# Design review: a minibinder against a SocA-like Panacea domain protein

The starting design was a 63-residue helical minibinder set against an antitoxin SocA-like Panacea domain-containing protein from Alphaproteobacteria. Every structure and binding outcome here was computed, and none came from an experiment.

Target sequence: MDNTTKQKEVEMNATAAPTSAMAVANWFLERSRRESSVPPCDQLKLYKLVFYAHAWFLGNGCGPLFDEDVEAWPHGPVVRDLYIQFKDAGRGPINKLGTRYAVQNGKFQLETPVYSGDLEPFFESVWNSYKAHSGIQLSNASHAQGEPWTLVAEKMDLAGKPTIPNELIEQVYRAKVQRSRQH

Starting binder: MSKQEIEDVGGALKYLLEIAPTKTAKRIFRIYMRYKKEGDEKLFKEAVKLLYEEYKKRGMVKN

This is the structural model for those sequences.
């Protein structure tokens, strides 16, 4: 019996992310509805807000915000689950909350998760940092030199929609956090 | 088992295939479809067990 294997299994279970990407997306959708003076959440803005929430959470040393992979797509980082749910919403503002299947009380059930809890001030901070930008502006920002997407795109063919590793996201965003604290 | 329970497992499996069309997800789908054709409840229980483990790995199991 390998103690390293046993310890690894316990650590994996103990580091489960606090929420799902869909729950974060739905929080931003509800928050956006309350602030009509800024560009609303269309598909592109929503996907980028969820990415930035995850990225800053990692950069602050909090671990992954959610367990879903972030992938490198032509228009920037995307969680595939969100695309699958929202791809049919069209080009304008998203009007309906997203759904997903989960296991609840031992049963597979369709749910509409909306985050509620201790991380809401963090999500509010992310919203306030990005709310004034369109989805196109946020997409362009995710392509900037040194961003996790850009680093993956320099080394890999994006046709395969490769995963952007959490370790890379954390490295980039930890540096951003450290710079902001110095000023 | 109830008609709704069978439909919910089917829906959850379709969802998994859309977000993660892996060899494992496709294997679970084949077991589920054999259940639907043959009516063998052992196949259904196996599909549910495997599907649950996939959901658990992805953080999709809530308390």
């Amino acid at each position: 019996m390998d103690n390293t294997t046993k310890q690894k299994e316990v650590e994996m279970n103990a580091t489960a992310a606090p929420t799902s990407a869909m729950a974060v997306a739905n929080w931003f959708l509800e928050r956006s509805r309350r602030e009509s003076s800024v560009p609303p959440c269309d598909q592109l803005k929503l996907y980028k807000l969820v990415f930035y929430a995850h990225a800053w959470f990692l950069g602050n040393g909090c671990g992954p915000l959610f367990d879903e992979d972030v992938e490198a797509w032509p228009h920037g980082p995307v969680v595939r689950d969100l695309y699958i749910q929202f791809k049919d919403a069209g080009r304008g503002p998203i009007n309906k909350l997203g759904t997903r299947y989960a296991v609840q009380n031992g049963k597979f059930q369709l749910e509409t998760p909306v985050y509620s809890g201790d991380l809401e001030p963090f999500f509010e901070s992310v919203w306030n940092s990005y709310k004034a930008h369109s989805g196109i502006q946020l997409s362009n920002a995710s392509h900037a030199q040194g961003e996790p997407w850009t680093l993956v795109a320099e080394k890999m063919d994006l046709a395969g929609k490769p995963t952007i590793p959490n370790e890379l996201i954390e490295q980039v965003y930890r540096a951003k956090v450290q710079r902001s604290r110095q000023h | 088992m109830s008609k709704q329970e069978i439909e919910d497992v089917g829906g959850a499996l379709k969802y998994l295939l859309e977000i993660a069309p892996t060899k494992t997800a496709k294997r679970i789908f084949r077991i589920y479809m054999r259940y639907k054709k043959e009516g063998d409840e052992k196949l259904f229980k196996e599909a549910v067990k495997l599907l649950y483990e996939e959901y658990k790995k992805r953080g999709m199991v809530k308390n």

The binder's first helix spanned two parts of the target. Its V9, A12 and Y15 lay against a strand surface formed by target R100, Y101 and F108, while its E18 and I19 reached a target helix carrying D81 and I84. From the binder's third helix, L51, Y52 and Y55 covered a patch made of target Y101, A102, V103 and F108. The binder's tail, M60 to N63, ran alongside the target strand at V103 and Q104.

Each design was made from the best one so far, called the parent, and compared with it.

## 1. N63Q

The binder's last residue, N63, hydrogen-bonded through its backbone to target Q104. N63Q lengthened the side chain by a carbon and kept the amide. Predicted binding was essentially unchanged, and the parent stayed.

Q63 only grazed target Q104 and N105, without the hydrogen bond. Chain ends are often mobile, so that bond may have been worth little.

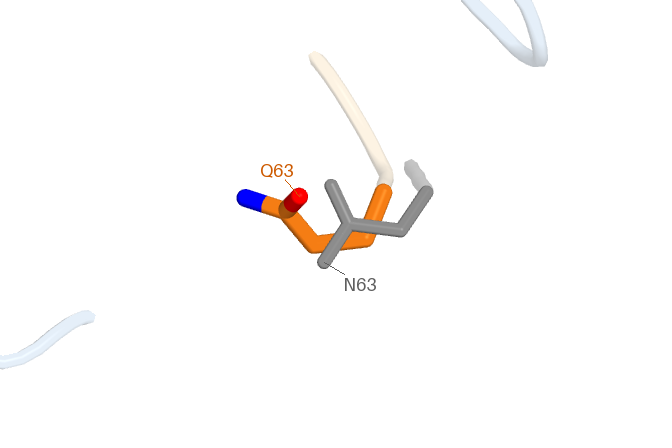
N63Q, with no target residue near enough to draw; close-ups show the old side chain in gray, the new one in orange and target residues in blue. Here and below, any dashes link polar atoms that lie close in one sampled model; the discussion ignores those that don't recur across predictions.

## 2. I19N

Binder I19, in the first helix, rested against target D81 and I84. I19N exchanged this branched hydrocarbon for a small polar amide. In the model, binding moved downward, and the mutation was dropped.

N19 hydrogen-bonded to target D81, as did binder Y15, but position 19 no longer reached target I84. Binder V9 also came away from target F108. The new polar bonds, which must compete with water, probably did not repay the lost nonpolar contact.

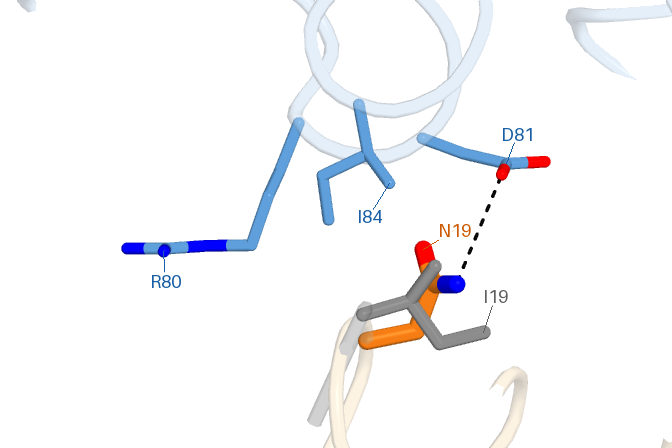
I19N beside target R80, D81 and I84.

## 3. Y15F and M60L

Binder Y15 lay against target R100 and Y101, and M60 in the tail shared a backbone hydrogen bond with target V103. Y15F removed the ring's hydroxyl, while M60L introduced a branched side chain. The pair likely made a looser binder than the parent and was not kept.

F15 retained the tyrosine's contacts. L60 held the backbone bond and also touched target R100, but binder K62 now sat near that same arginine. Repulsion between the positive charges may have contributed, although the two mutations could not be judged separately.

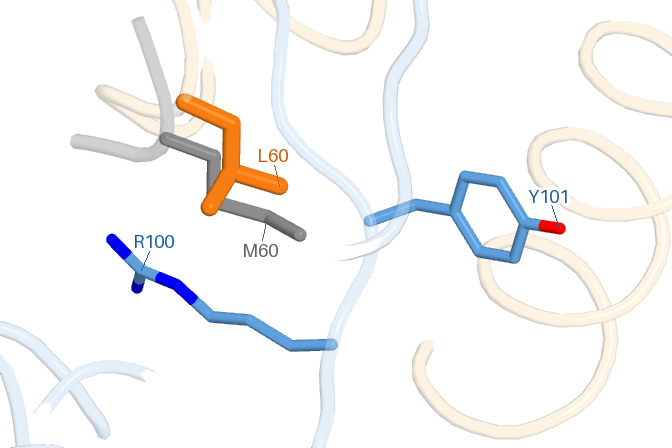
M60L with target R100 and Y101.

## 4. Y15F and I31L

This design again removed the hydroxyl from binder Y15, the neighbor of target R100 and Y101. It also changed I31, a second-helix residue with no steady target contact, to leucine. The prediction was for looser binding, so the parent stood.

F15 kept both neighbors, L31 stayed off the interface, and binder V9 lost target F108. Two unfavorable designs sharing Y15F cast suspicion on phenylalanine here, but neither tested it alone.

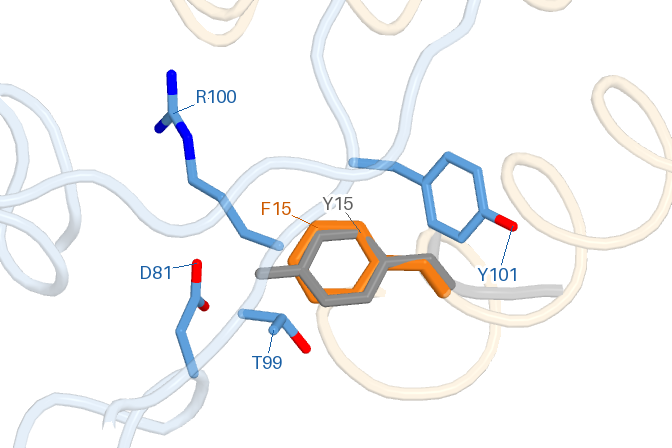
Y15F among target D81, T99, R100 and Y101.

## 5. Y15W and E18D

Y15W put a larger ring where binder Y15 had met target R100 and Y101. E18D shortened the acidic binder residue that leaned on target I84. In the model the combination looked like a wash, and it was not carried forward.

W15 traded the tyrosine's partners for contact and a hydrogen bond with target D81, while D18 stayed on I84. Binder D8 settled against target Y101 and F108 as V9 left F108. Gains and losses may have cancelled across this rearrangement.

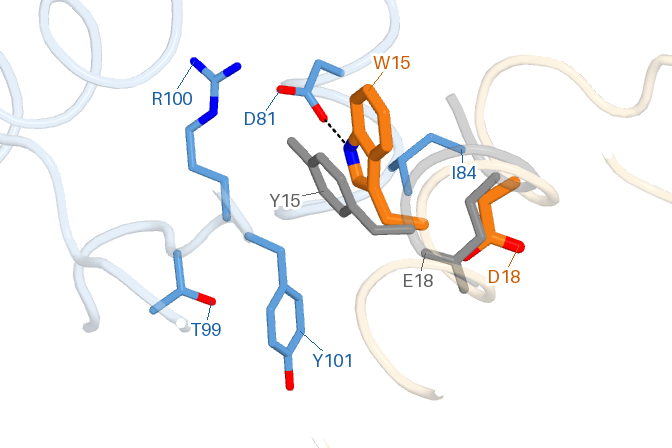
Y15W and E18D with target D81, I84, T99, R100 and Y101.

## 6. I19K and Y52M

I19K placed a positive charge where binder I19 had touched target D81 and I84. Y52M replaced a third-helix ring resting on target V103 with a flexible, nonpolar chain. Swapped into the parent, the two impaired predicted binding and were discarded.

K19 formed a salt bridge with target D81 but gave up I84, and M52 reached target F108 as well as V103. Binder N63 switched its hydrogen bonding from target Q104 to N105. The loss at I84 echoed I19N, though this design could not assign the cost to either mutation.

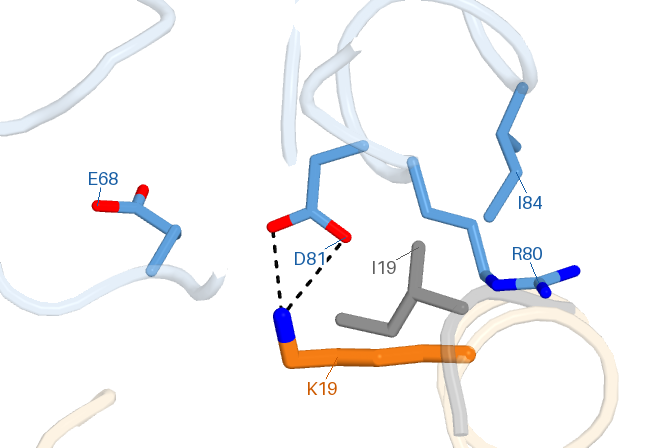
I19K near target E68, R80, D81 and I84.

## 7. Y55F and M60V

Binder Y55 sat centrally on the strand surface, touching target Y101, A102, V103 and F108, while M60 made its backbone bond to V103. Y55F removed a hydroxyl, and M60V shortened and branched the tail residue. Computed binding was impaired, and neither change was retained.

F55 preserved the ring's contacts. V60 kept the backbone bond and met target A102, and binder K62 added a backbone bond to target N105. These contacts did not explain the decline.

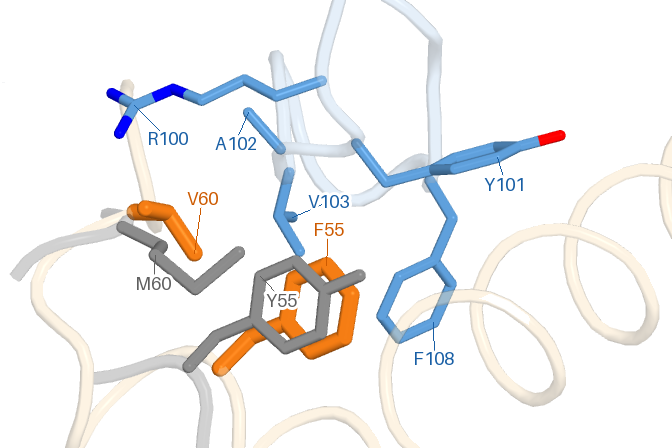
Y55F and M60V against target R100, Y101, A102, V103 and F108.

## 8. E18W

Binder E18 leaned on target I84 from the first helix. E18W replaced the flexible acid with a large aromatic ring. Modelled binding fell far below the parent's, and the mutation was set aside.

W18 still touched I84 and found no new partner, so the contacts gave no clear cause. The position may suit a slimmer, polar side chain that can lie against the isoleucine while keeping its tip in water.

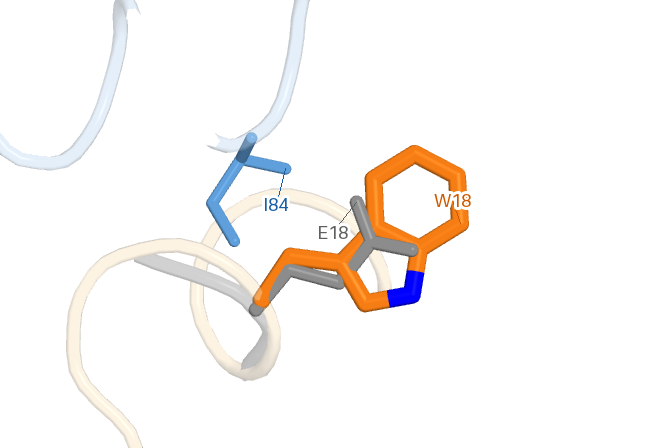
E18W next to target I84.

## 9. I19M

I19M kept binder position 19 nonpolar, replacing the isoleucine that touched target D81 and I84 with a longer, unbranched chain. It likely made the binder looser than the parent, which remained in place.

M19 touched D81 but not I84. As with I19N, binder Y15 gained a hydrogen bond to target D81 and V9 lost target F108. Hydrophobicity alone seemed insufficient, which suggested that isoleucine's compact shape mattered.

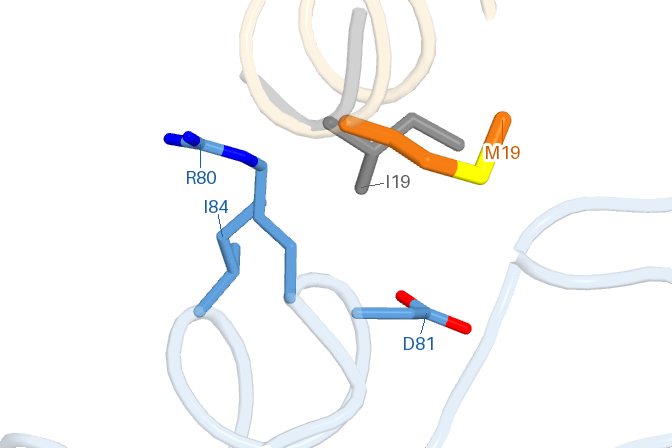
I19M beside target R80, D81 and I84.

## 10. I19K

Here lysine replaced binder I19, the neighbor of target D81 and I84, with no accompanying mutation. The computed outcome was looser binding, and isoleucine was retained.

K19 again formed the salt bridge to D81 and lost I84, showing that I19K could lower the prediction without Y52M. Asparagine, methionine and lysine had all surrendered I84 and all fared worse. Pairing with the aspartate apparently could not replace that fit.

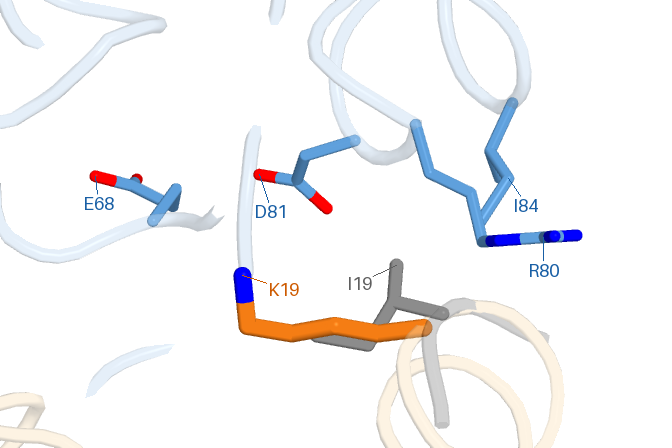
I19K on its own, with target E68, R80, D81 and I84.

## 11. A12L

Binder A12 pointed its methyl group from the first helix toward target Y101 and F108. A12L added three carbons at that spot. In the model this looked like a large step backward, and it was not kept.

The complex could not be placed with confidence, so no new contacts could be read. Most plausibly, alanine let the helix approach the two rings closely and leucine did not fit.

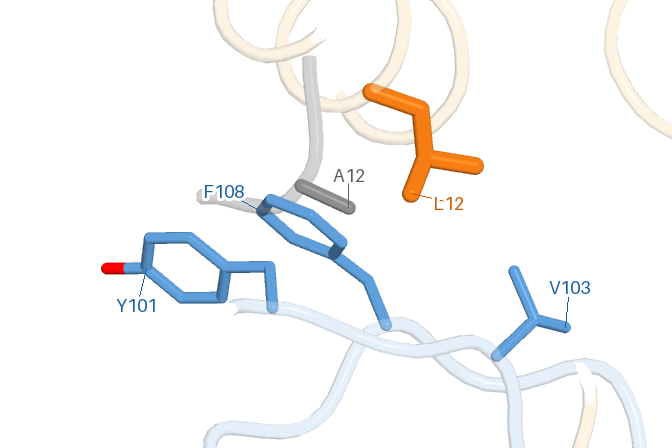
A12L with target Y101, V103 and F108.

## 12. V61I

Binder V61 rested on target V103, between the tail residues that bonded to that valine's backbone. V61I added a single carbon. The change weakened predicted binding, so valine stayed.

I61 still touched V103 and gained nothing else. The contacts left the result unexplained, though extra bulk might have strained the tail's fit along the strand.

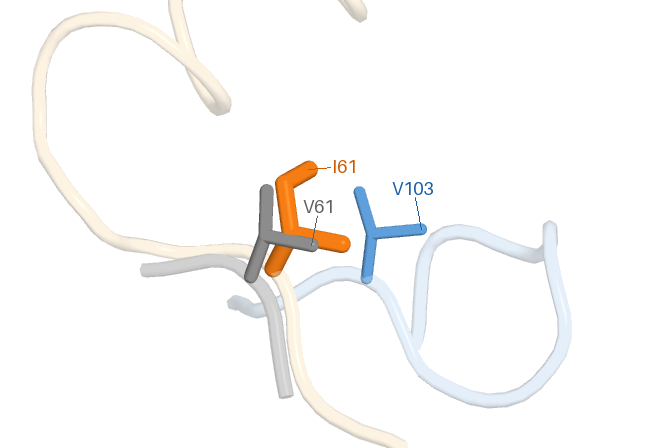
V61I against target V103.

## 13. Y15W

This design changed only binder Y15, which lay against target R100 and Y101, to tryptophan. Predicted binding improved, and the design became the new parent.

W15 kept R100 and Y101 while extending to target D81 and I84. The larger ring probably helped by spanning the target's strand and helix, even though binder V9 lost target F108. Since the same mutation had only broken even alongside E18D, the aspartate had likely offset its benefit.

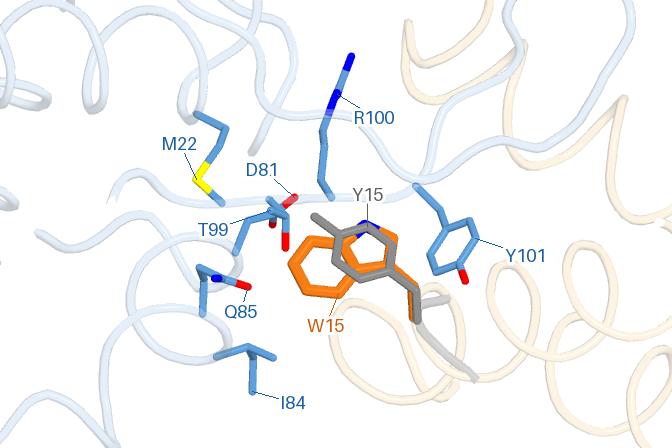
Y15W among target M22, D81, I84, Q85, T99, R100 and Y101.

## 14. D8L and Y52Q

In the parent carrying W15, binder D8 only brushed target Y101 and F108, and Y52 rested on target V103. D8L made the first position nonpolar, and Y52Q put an amide at the second. Modelled binding moved neither up nor down to any clear degree, and the parent was unchanged.

L8 sat against both target rings. Q52 touched target V103 and F108 and hydrogen-bonded to the backbone of target G106. Binder E18 gained a salt bridge to target K87, and I19 gained target R80 and I84. However, W15 lost target I84, R100 and Y101, which may have cancelled those gains.

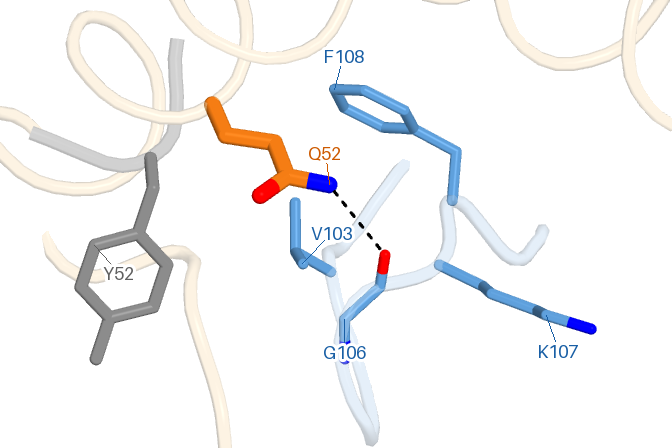
Y52Q with target V103, G106, K107 and F108.

## 15. L13V and E18Q

Both mutations lay in the binder's first helix. L13V shrank a residue with no steady target contact, and E18Q neutralized the one leaning on target I84. Together they likely made a tighter binder than the parent, and both were kept.

V13 remained off the interface and Q18 still touched I84, so the contacts did not account for the gain. Removing a negative charge near target D81 might have helped, as might a subtle change in the binder's own packing. Neither mutation was tested alone.

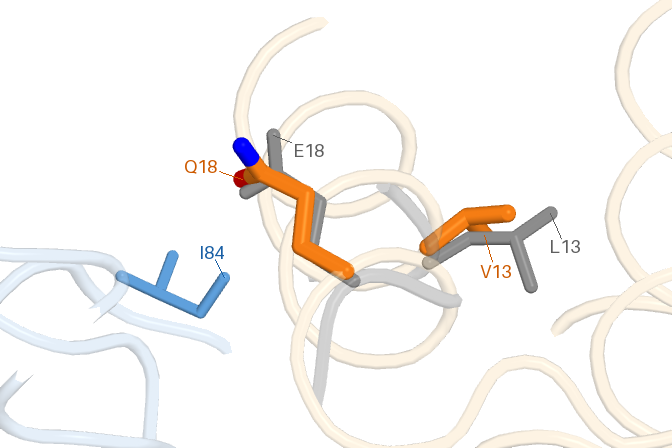
E18Q and L13V, shown with target I84.

## The resulting binder

The best design overall carried L13V, Y15W and E18Q. It was predicted to bind better than the start, with a confidently modelled interface.

Final binder: MSKQEIEDVGGAVKWLLQIAPTKTAKRIFRIYMRYKKEGDEKLFKEAVKLLYEEYKKRGMVKN

Its W15 touched target M22, D81, I84, R100 and Y101, while its I19 now touched only D81. The third helix and tail kept their original contacts, including a salt bridge from binder K62 to target E111.

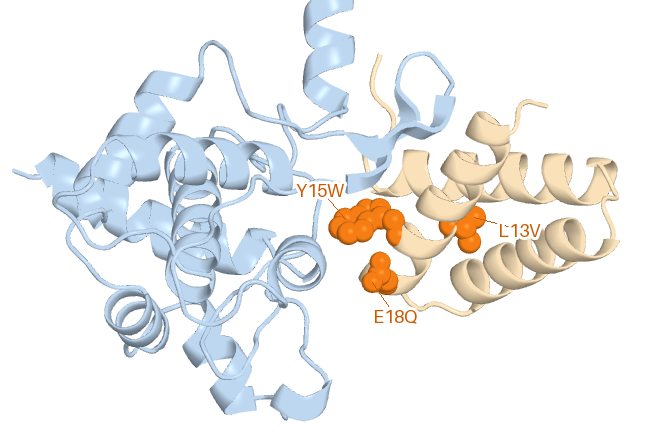
The final complex, with the target in pale blue, the binder in pale orange and side chains that differ from the start as orange spheres.

## What this target wants

The predictions favored a large aromatic at binder position 15, where tryptophan joined the target's D81 and I84 helix to its R100 and Y101 strand. Nearby, they favored a small residue at 12 against target Y101 and F108, isoleucine at 19, and a slim polar side chain at 18, with glutamine supported only in combination with V13.

On the strand surface, the favored design kept binder L51, Y52 and Y55 over target V103 and F108, with valine at 61 and backbone bonds from positions 60 and 62 to target V103. Position 63 tolerated glutamine, and position 52 did so alongside D8L.

The changes most strongly disfavored were added bulk at binder positions 12 and 18. The predictions also argued against enlarging V61 or giving up I19 for a hydrogen bond or salt bridge to target D81. Phenylalanine at 15 or 55 and replacements for M60 appeared only in unfavorable pairs, so they remained suspect without being individually ruled out.